# Shaping a minibinder against an HNH endonuclease

The target was an HNH endonuclease from Alteromonadales, or possibly one domain of it. Its site was a largely helical surface, with aromatic and methionine side chains bordered by charged residues. Every outcome here was a prediction drawn from modelled target–binder complexes, and neither structures nor binding were measured.

Target sequence: MNRYPSIEIPFNNRNQCWFCGEPKDKVINFPKYSSEESLITHAPICVPSCNECASIVQRTAFSSLFAYRDAIKKALTVKHQKTLGIGSNWTKQELAESELEGSAFEGFKRSAWFMFEMIQTRLNYQGWELRVNNDKLYLEQENEAFDFDGTTYVNLDSAIIYAIKTFHLDEQLFTRVLSVIGKDKFGQAIRLCRLHPQLTSKNREGVFLDILQSIGL

Starting binder, 90 residues: NLLDFSGLSDSHRRRLESWYDKFQKEFGSSPNEADTLFFYAFFLLFDVFDDDDDDDEKSKLLKEKVKELEAGKLSVAEFKEFIRENFLNN

Predicted complex (target, then binder):
Amino acid sequence: MNRYPSIEIPFNNRNQCWFCGEPKDKVINFPKYSSEESLITHAPICVPSCNECASIVQRTAFSSLFAYRDAIKKALTVKHQKTLGIGSNWTKQELAESELEGSAFEGFKRSAWFMFEMIQTRLNYQGWELRVNNDKLYLEQENEAFDFDGTTYVNLDSAIIYAIKTFHLDEQLFTRVLSVIGKDKFGQAIRLCRLHPQLTSKNREGVFLDILQSIGL
Amino acid sequence: NLLDFSGLSDSHRRRLESWYDKFQKEFGSSPNEADTLFFYAFFLLFDVFDDDDDDDEKSKLLKEKVKELEAGKLSVAEFKEFIRENFLNN
Repeated sequence: MNRYPSIEIPFNNRNQCWFCGEPKDKVINFPKYSSEESLITHAPICVPSCNECASIVQRTAFSSLFAYRDAIKKALTVKHQKTLGIGSNWTKQELAESELEGSAFEGFKRSAWFMFEMIQTRLNYQGWELRVNNDKLYLEQENEAFDFDGTTYVNLDSAIIYAIKTFHLDEQLFTRVLSVIGKDKFGQAIRLCRLHPQLTSKNREGVFLDILQSIGL
Repeated sequence: NLLDFSGLSDSHRRRLESWYDKFQKEFGSSPNEADTLFFYAFFLLFDVFDDDDDDDEKSKLLKEKVKELEAGKLSVAEFKEFIRENFLNN
């Protein structure tokens, strides 16, 4: 379901995943949930994706499509590390079994090298310039360091992850509250969400509305 | 020509066709039987088809054979024959 405007796709990229360059399978929304719209540094959009990139990252609440892409690439790196090691083990295992000679052995090495190169190409893929309706999408191009309570985080996303883990916050509630009151009130968002430690999907909306009312919104 | 795409999901087919074309551009020729066999196994074993959204029968069967190979219950020669029988045109 396309909730947002789709980015423009140059003809040469018409069949490519924006994240890794592999053939696209679908179009996905960014942010994943509409409640996260105020946390992002650009307008919400739809982008083409392969099935793997669309599903490999379970976390939500990213500040930008680029932060989301970085998380996807980190996850792809972890996933493919075993493959690189197995490719070496497969080569050793085939030699030990002694059934391969000549061109078959060379084909095996060439295919393993090709697979490794393909993985590296996916990790280094840069996508294309984001445009909606002929206008360049305004982006905060760099992650800004975020200071809270005497600690400097590399970016807002890092501070959010830390707060959720440290204070046992419901992620959806916290990110929604934070999106309404702003990152300048990060500590207040934590305090408000700590008052409701046992959320279910059934009562989360009601609690969110109660929080908004408690602060005059 | 050598690869049998029948039975693959649209997603898997698109990716394999893309990788097949890129191989040809890189090496100046289509994959030969040994390239295709390992290439197919590599594609299907670890990264391309380990996707919860695609449940085609070829991918499921291949994943099972990979687990057998990793467990030492299947030899490399037996695995190559499985690939030849199920993923190569003959």

At the start, binder helix 1 ran past the target's E22, F114 and M118, while helix 2 laid phenylalanines against the target's F108, M115 and neighbouring residues. Each variant was made from the current lead, the best design so far, and compared with it. All changes were in the binder.

## The charged rim and the methionine patch

The first variant combined E26→K, A34→Q and K67→A, and was predicted to bind better. In helix 1, E26 had sat near the like charge of target E117, whereas lysine formed a salt bridge with it. Q34 in helix 2 rested against target A104, which alanine had only grazed, and A67 in helix 3 met target F105, where lysine had made no lasting contact. Turning repulsion into attraction plausibly helped, but the binder also shifted, and no single change could be credited. All three were carried forward in the current lead.

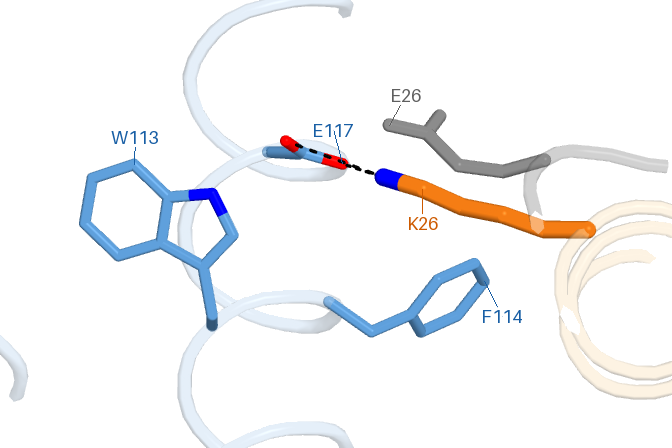
E26→K near target W113, F114 and E117, with the old side chain gray, the new one orange and target residues blue. Throughout, dashed lines are the polar contacts of just the one model drawn; only those that persist from model to model count as bonds in the text.

With W19→Y alone, predicted binding was weaker. In helix 1, tryptophan had hydrogen-bonded to target E22 and lain against target M115 and M118. Tyrosine kept these contacts and added target F114, but binder F39 and F42 lost M115. The smaller ring may have altered the surrounding packing, and the change was dropped.

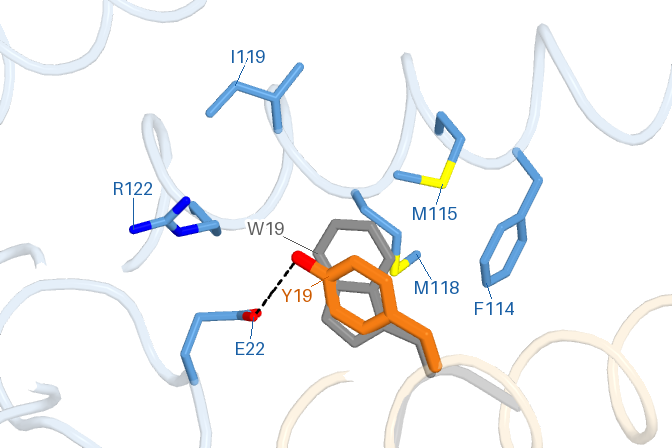
W19→Y among target E22, F114, M115 and M118.

Combining W19→Y, K22→I and F38→N was predicted to be damaging. I22 touched target F114 and M118 as lysine had. In helix 2, F38 had covered target A104, G107 and F108, a surface that the small, polar asparagine scarcely reached. That may have cost something, although W19→Y could have explained the decline by itself. The current lead stayed.

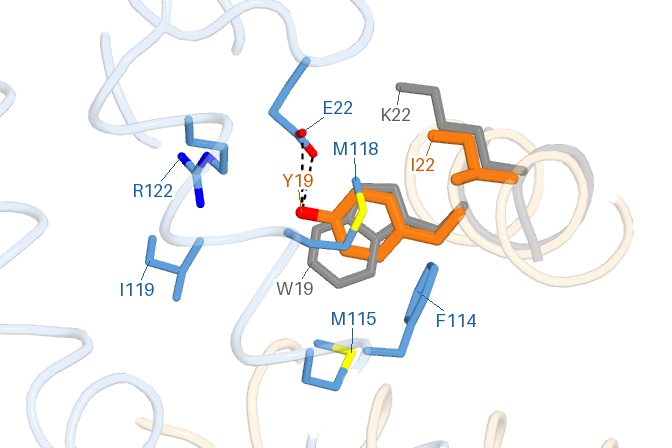
W19→Y and K22→I beside target E22, F114, M115 and M118.

## Helix 3 and the periphery

D55→F was predicted to be advantageous. The aspartate in helix 3 had only brushed target T83, while phenylalanine lay against target K82, whose long hydrocarbon stem can support a ring. Binder F46 also gained K82 and binder F43 gained target M115, although F46 lost M115 and binder F42 lost target W90. Extra nonpolar packing probably accounted for the gain, and this variant became the current lead.

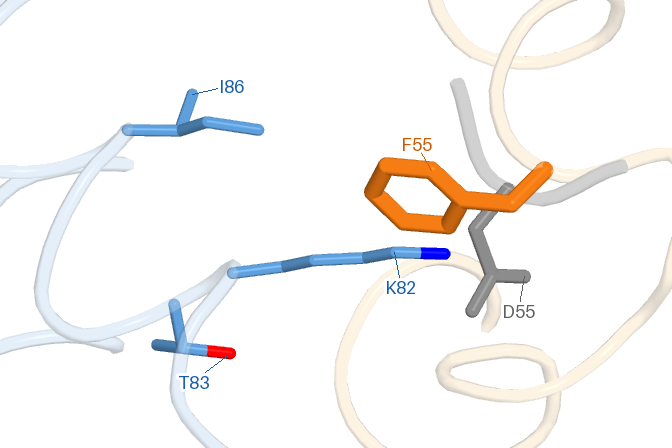
D55→F beside target K82, T83 and I86.

L88→I was predicted to be harmless. Neither side chain at this loop position held any contact with the target, so the swap had little to act on and was not kept.

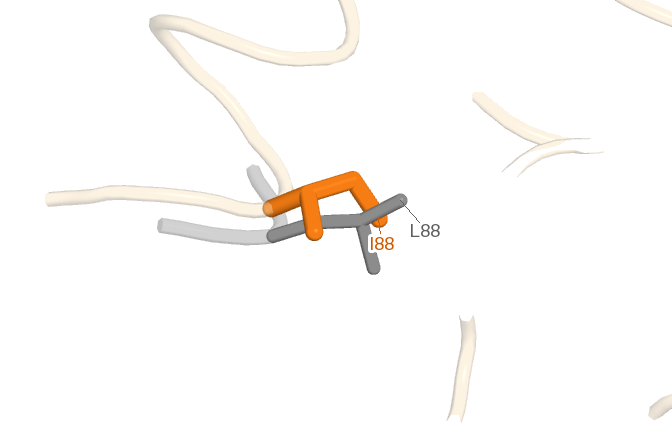
L88→I, with no target residue near enough to be drawn.

## The aromatic face of helix 1 and its neighbours

Together, W19→Y, F27→Y and D50→A left predicted binding about the same. Y27 leaned on target R110 as phenylalanine had. In a loop, A50 kept target K79 but lost the backbone hydrogen bond to target K82, which gained a salt bridge with binder D56. Binder F39 and F42 again lost target M115. New contacts may have offset the cost of Y19, but the current lead was unchanged.

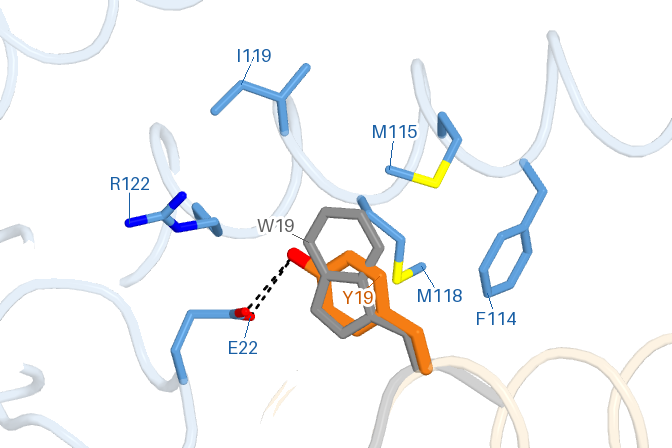
W19→Y near target E22, F114, M115 and M118.

F27→K was predicted to be tolerated. It replaced a ring resting on target R110 with a positive charge near that arginine. The contacts did not explain the lack of a penalty, though a flexible lysine can turn toward solvent. The current lead kept F27.

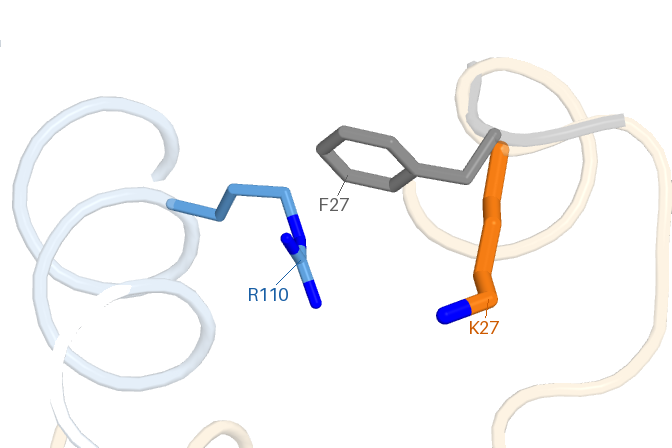
F27→K next to target R110.

For W19→Y, F23→Y and F38→L, the modelled interaction was about as strong as before. Y23 kept target F114 and added R110, while L38 retained target A104 and G107 but no longer reached F108. Binder Q34 gained a hydrogen bond to target S103. Gains and losses seemed to balance, and none of the changes was adopted.

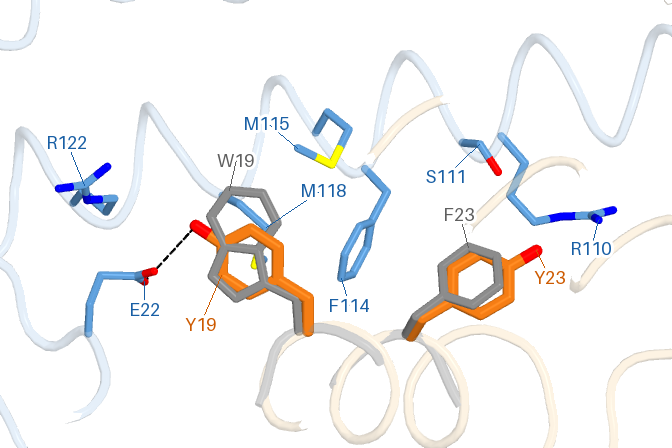
W19→Y and F23→Y facing target E22, R110, F114 and M118.

The variant with W19→F, F27→A and F38→L was predicted to bind about as well as the current lead, which stayed. F19 preserved the nonpolar contacts but could not hydrogen-bond to target E22. Binder S18 and K22 picked up polar contacts with that glutamate, perhaps compensating, while binder R15 lost its salt bridge to it. A27 gave up target R110, again suggesting that this ring was dispensable, and L38 lost target F108.

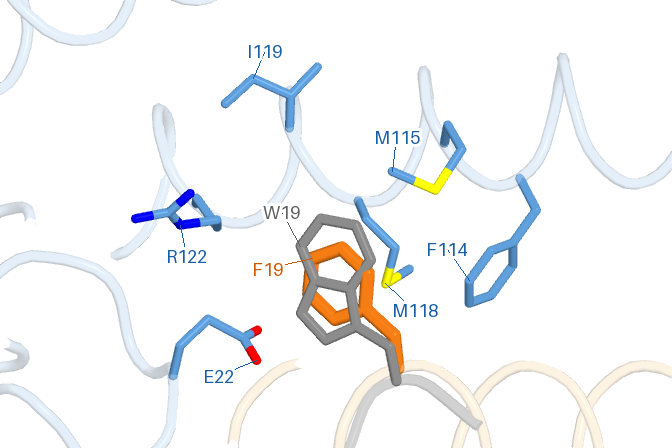
W19→F among target E22, F114, M115 and M118.

The modelled interaction got weaker with R15→K, W19→L and F43→W. In helix 1, R15 had formed salt bridges with target E22 and E52; the shorter lysine made neither, yet remained near the like charge of target R122. L19 touched only target M118, and W43 met target M115 as phenylalanine had. The losses at 15 and 19 were the likeliest causes, and the variant was discarded.

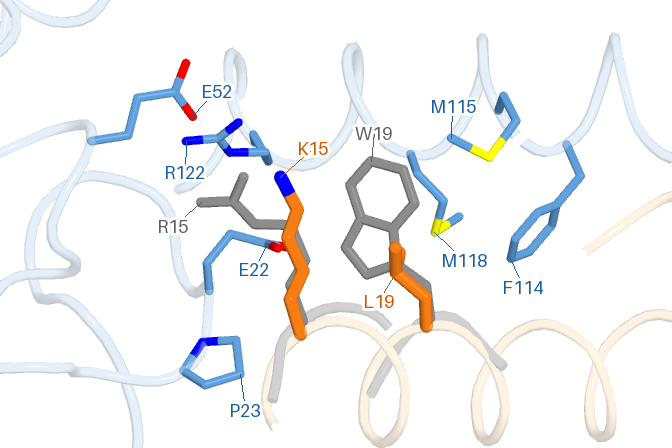
R15→K and W19→L near target E22, E52, M118 and R122.

On its own, F23→Y made no real difference to predicted binding. Either ring rested on target F114, and the added hydroxyl found no target partner. Binder F43 lost target M115 without evident cost, and the current lead retained F23.

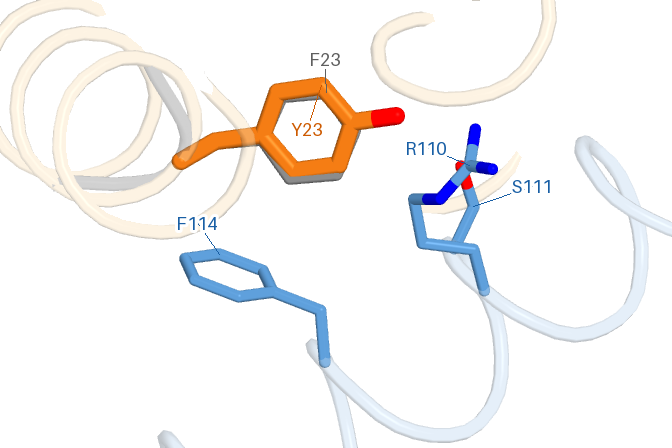
F23→Y beside target R110, S111 and F114.

## The outer edge and the centre

L69→Q was predicted to be harmless. Leucine and glutamine in helix 3 both just skimmed target A104, so polarity probably mattered little there. Binder F42 and F46 gained contact with target W90, but the change was not carried forward.

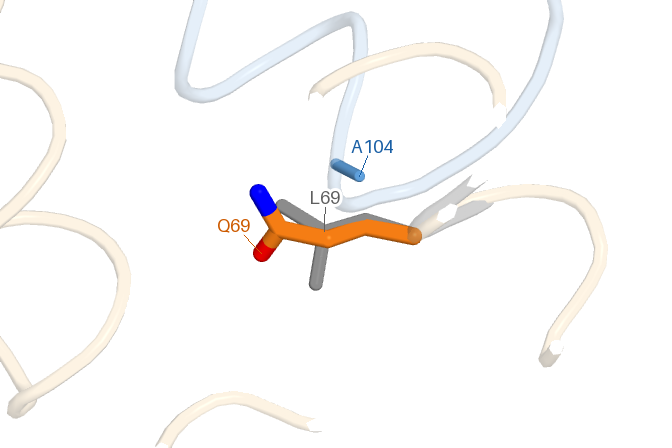
L69→Q near target A104.

W19→S was predicted to be harmful. Serine hardly reached target E22, F114 or M118, the hydrogen bond to E22 vanished, and binder F39 lost target M115. So short a side chain presumably left the space under-filled, and the current lead kept tryptophan.

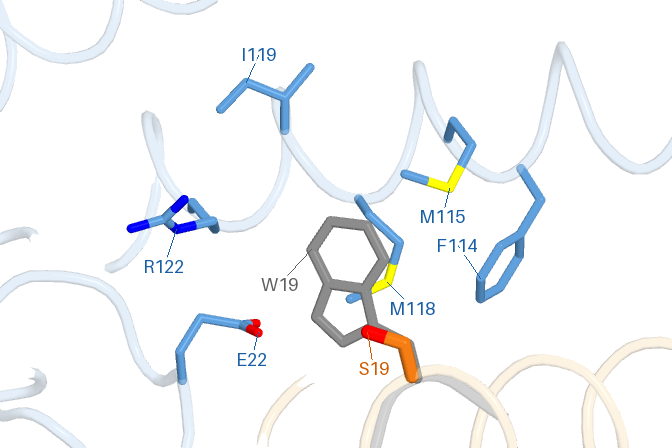
W19→S opposite target E22, F114 and M118.

Predicted binding held roughly steady with W19→R, F23→Y and D50→A. R19 formed a salt bridge with target E22 and lay along target M118, though near the positive target R122. Y23 added target R110, and A50 exchanged its hydrogen bond to target K82 for contact with target H80. Arginine's length and charge may have partly replaced the ring, but it was never tested alone. The current lead stood.

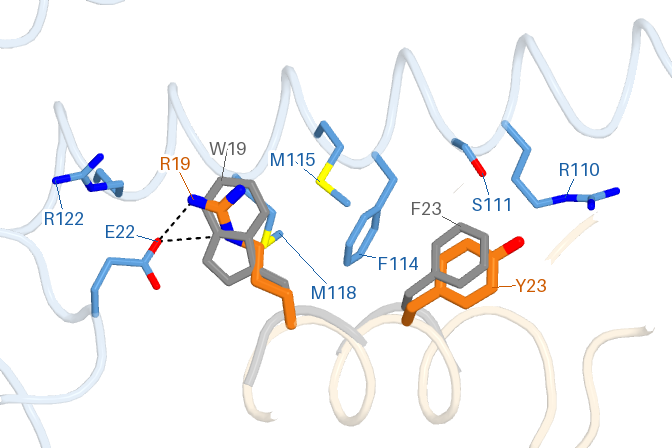
W19→R and F23→Y near target E22, R110, F114, M118 and R122.

## The phenylalanines of helix 2

The variant with F23→M, F38→M and F39→L was predicted to bind far worse and was dropped. M23 still touched target F114, but M38 lost target A104. L39 kept target F114 while losing M115 and the backbone hydrogen bond to S111, and binder F43 also left M115. Since leucine at 38 had been tolerated in other combinations, suspicion fell on F39, or on removing several rings at once.

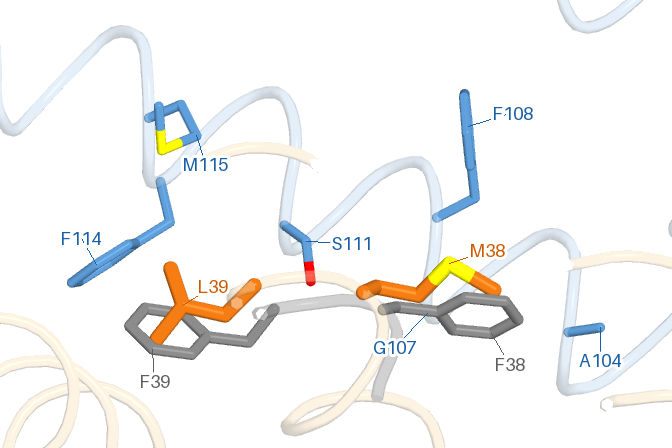
F38→M and F39→L against target A104, F108, S111, F114 and M115.

F42→W, D47→Y and E70→S were predicted to be tolerated together. W42 kept target F108, S111, A112 and M115, and added a hydrogen bond to the F108 backbone. Y47 removed a like charge near target E52, touched target H80 and hydrogen-bonded to target R122. In helix 3, however, S70 kept only target F105, losing G102 and the hydrogen bond to the A104 backbone. These effects may have cancelled, and the current lead remained.

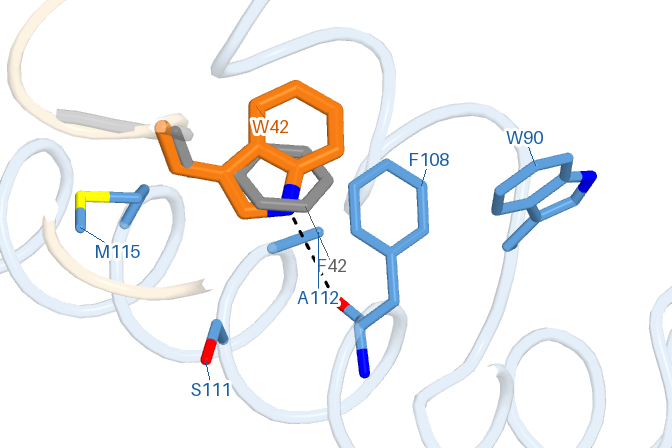
F42→W among target W90, F108, S111, A112 and M115.

With S11→K, K22→I and F46→T, predicted binding was weaker. In helix 1, S11 had hydrogen-bonded to target D25 and touched N51, whereas lysine held neither. I22 preserved its packing. T46 hydrogen-bonded to target T83 and reached I119, but gave up the ring's contacts with K82 and I86. The individual costs could not be separated, and the variant was set aside.

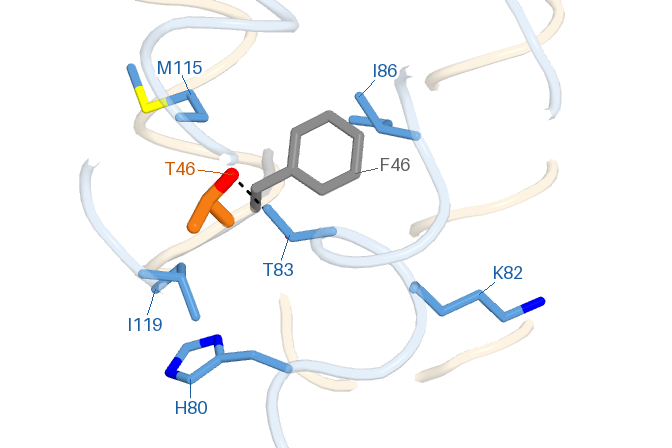
F46→T near target K82, T83, I86 and I119.

## What the target wanted from a binder

The best design carried E26→K, A34→Q, D55→F and K67→A. It was predicted to bind far better than the starting binder, with a confidently modelled interface.

Final sequence: NLLDFSGLSDSHRRRLESWYDKFQKKFGSSPNEQDTLFFYAFFLLFDVFDDDDDFDEKSKLLKEKVAELEAGKLSVAEFKEFIRENFLNN

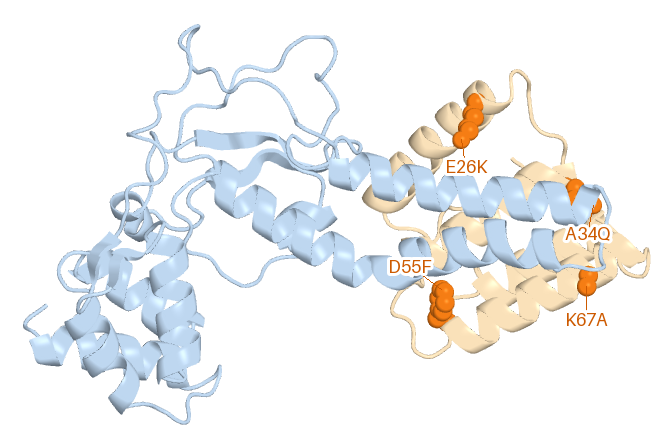
The final complex, with the target pale blue, the binder pale orange and side chains that differ from the start as orange spheres.

The predictions favored an aromatic core, with binder F38, F39 and F42 covering the target's helical face around F108, F114 and M115. Binder position 19 did best with a large side chain reaching both target E22 and M118. Tryptophan beat tyrosine and serine directly, while tyrosine, phenylalanine and arginine held level only alongside other changes.

Around that core, the models favored phenylalanine at binder position 55 against target K82. On evidence from combined changes, they also favored lysine at 26 opposite target E117, small alanine at 67 against target F105, and retaining binder S11, R15 and F46. Binder positions 27, 69 and 88 accepted the substitutions tried, and 23 accepted tyrosine. The predictions argued against a small residue at 19, giving up the polar contacts with target E22, D25 and E52, and replacing several core rings with non-aromatic side chains.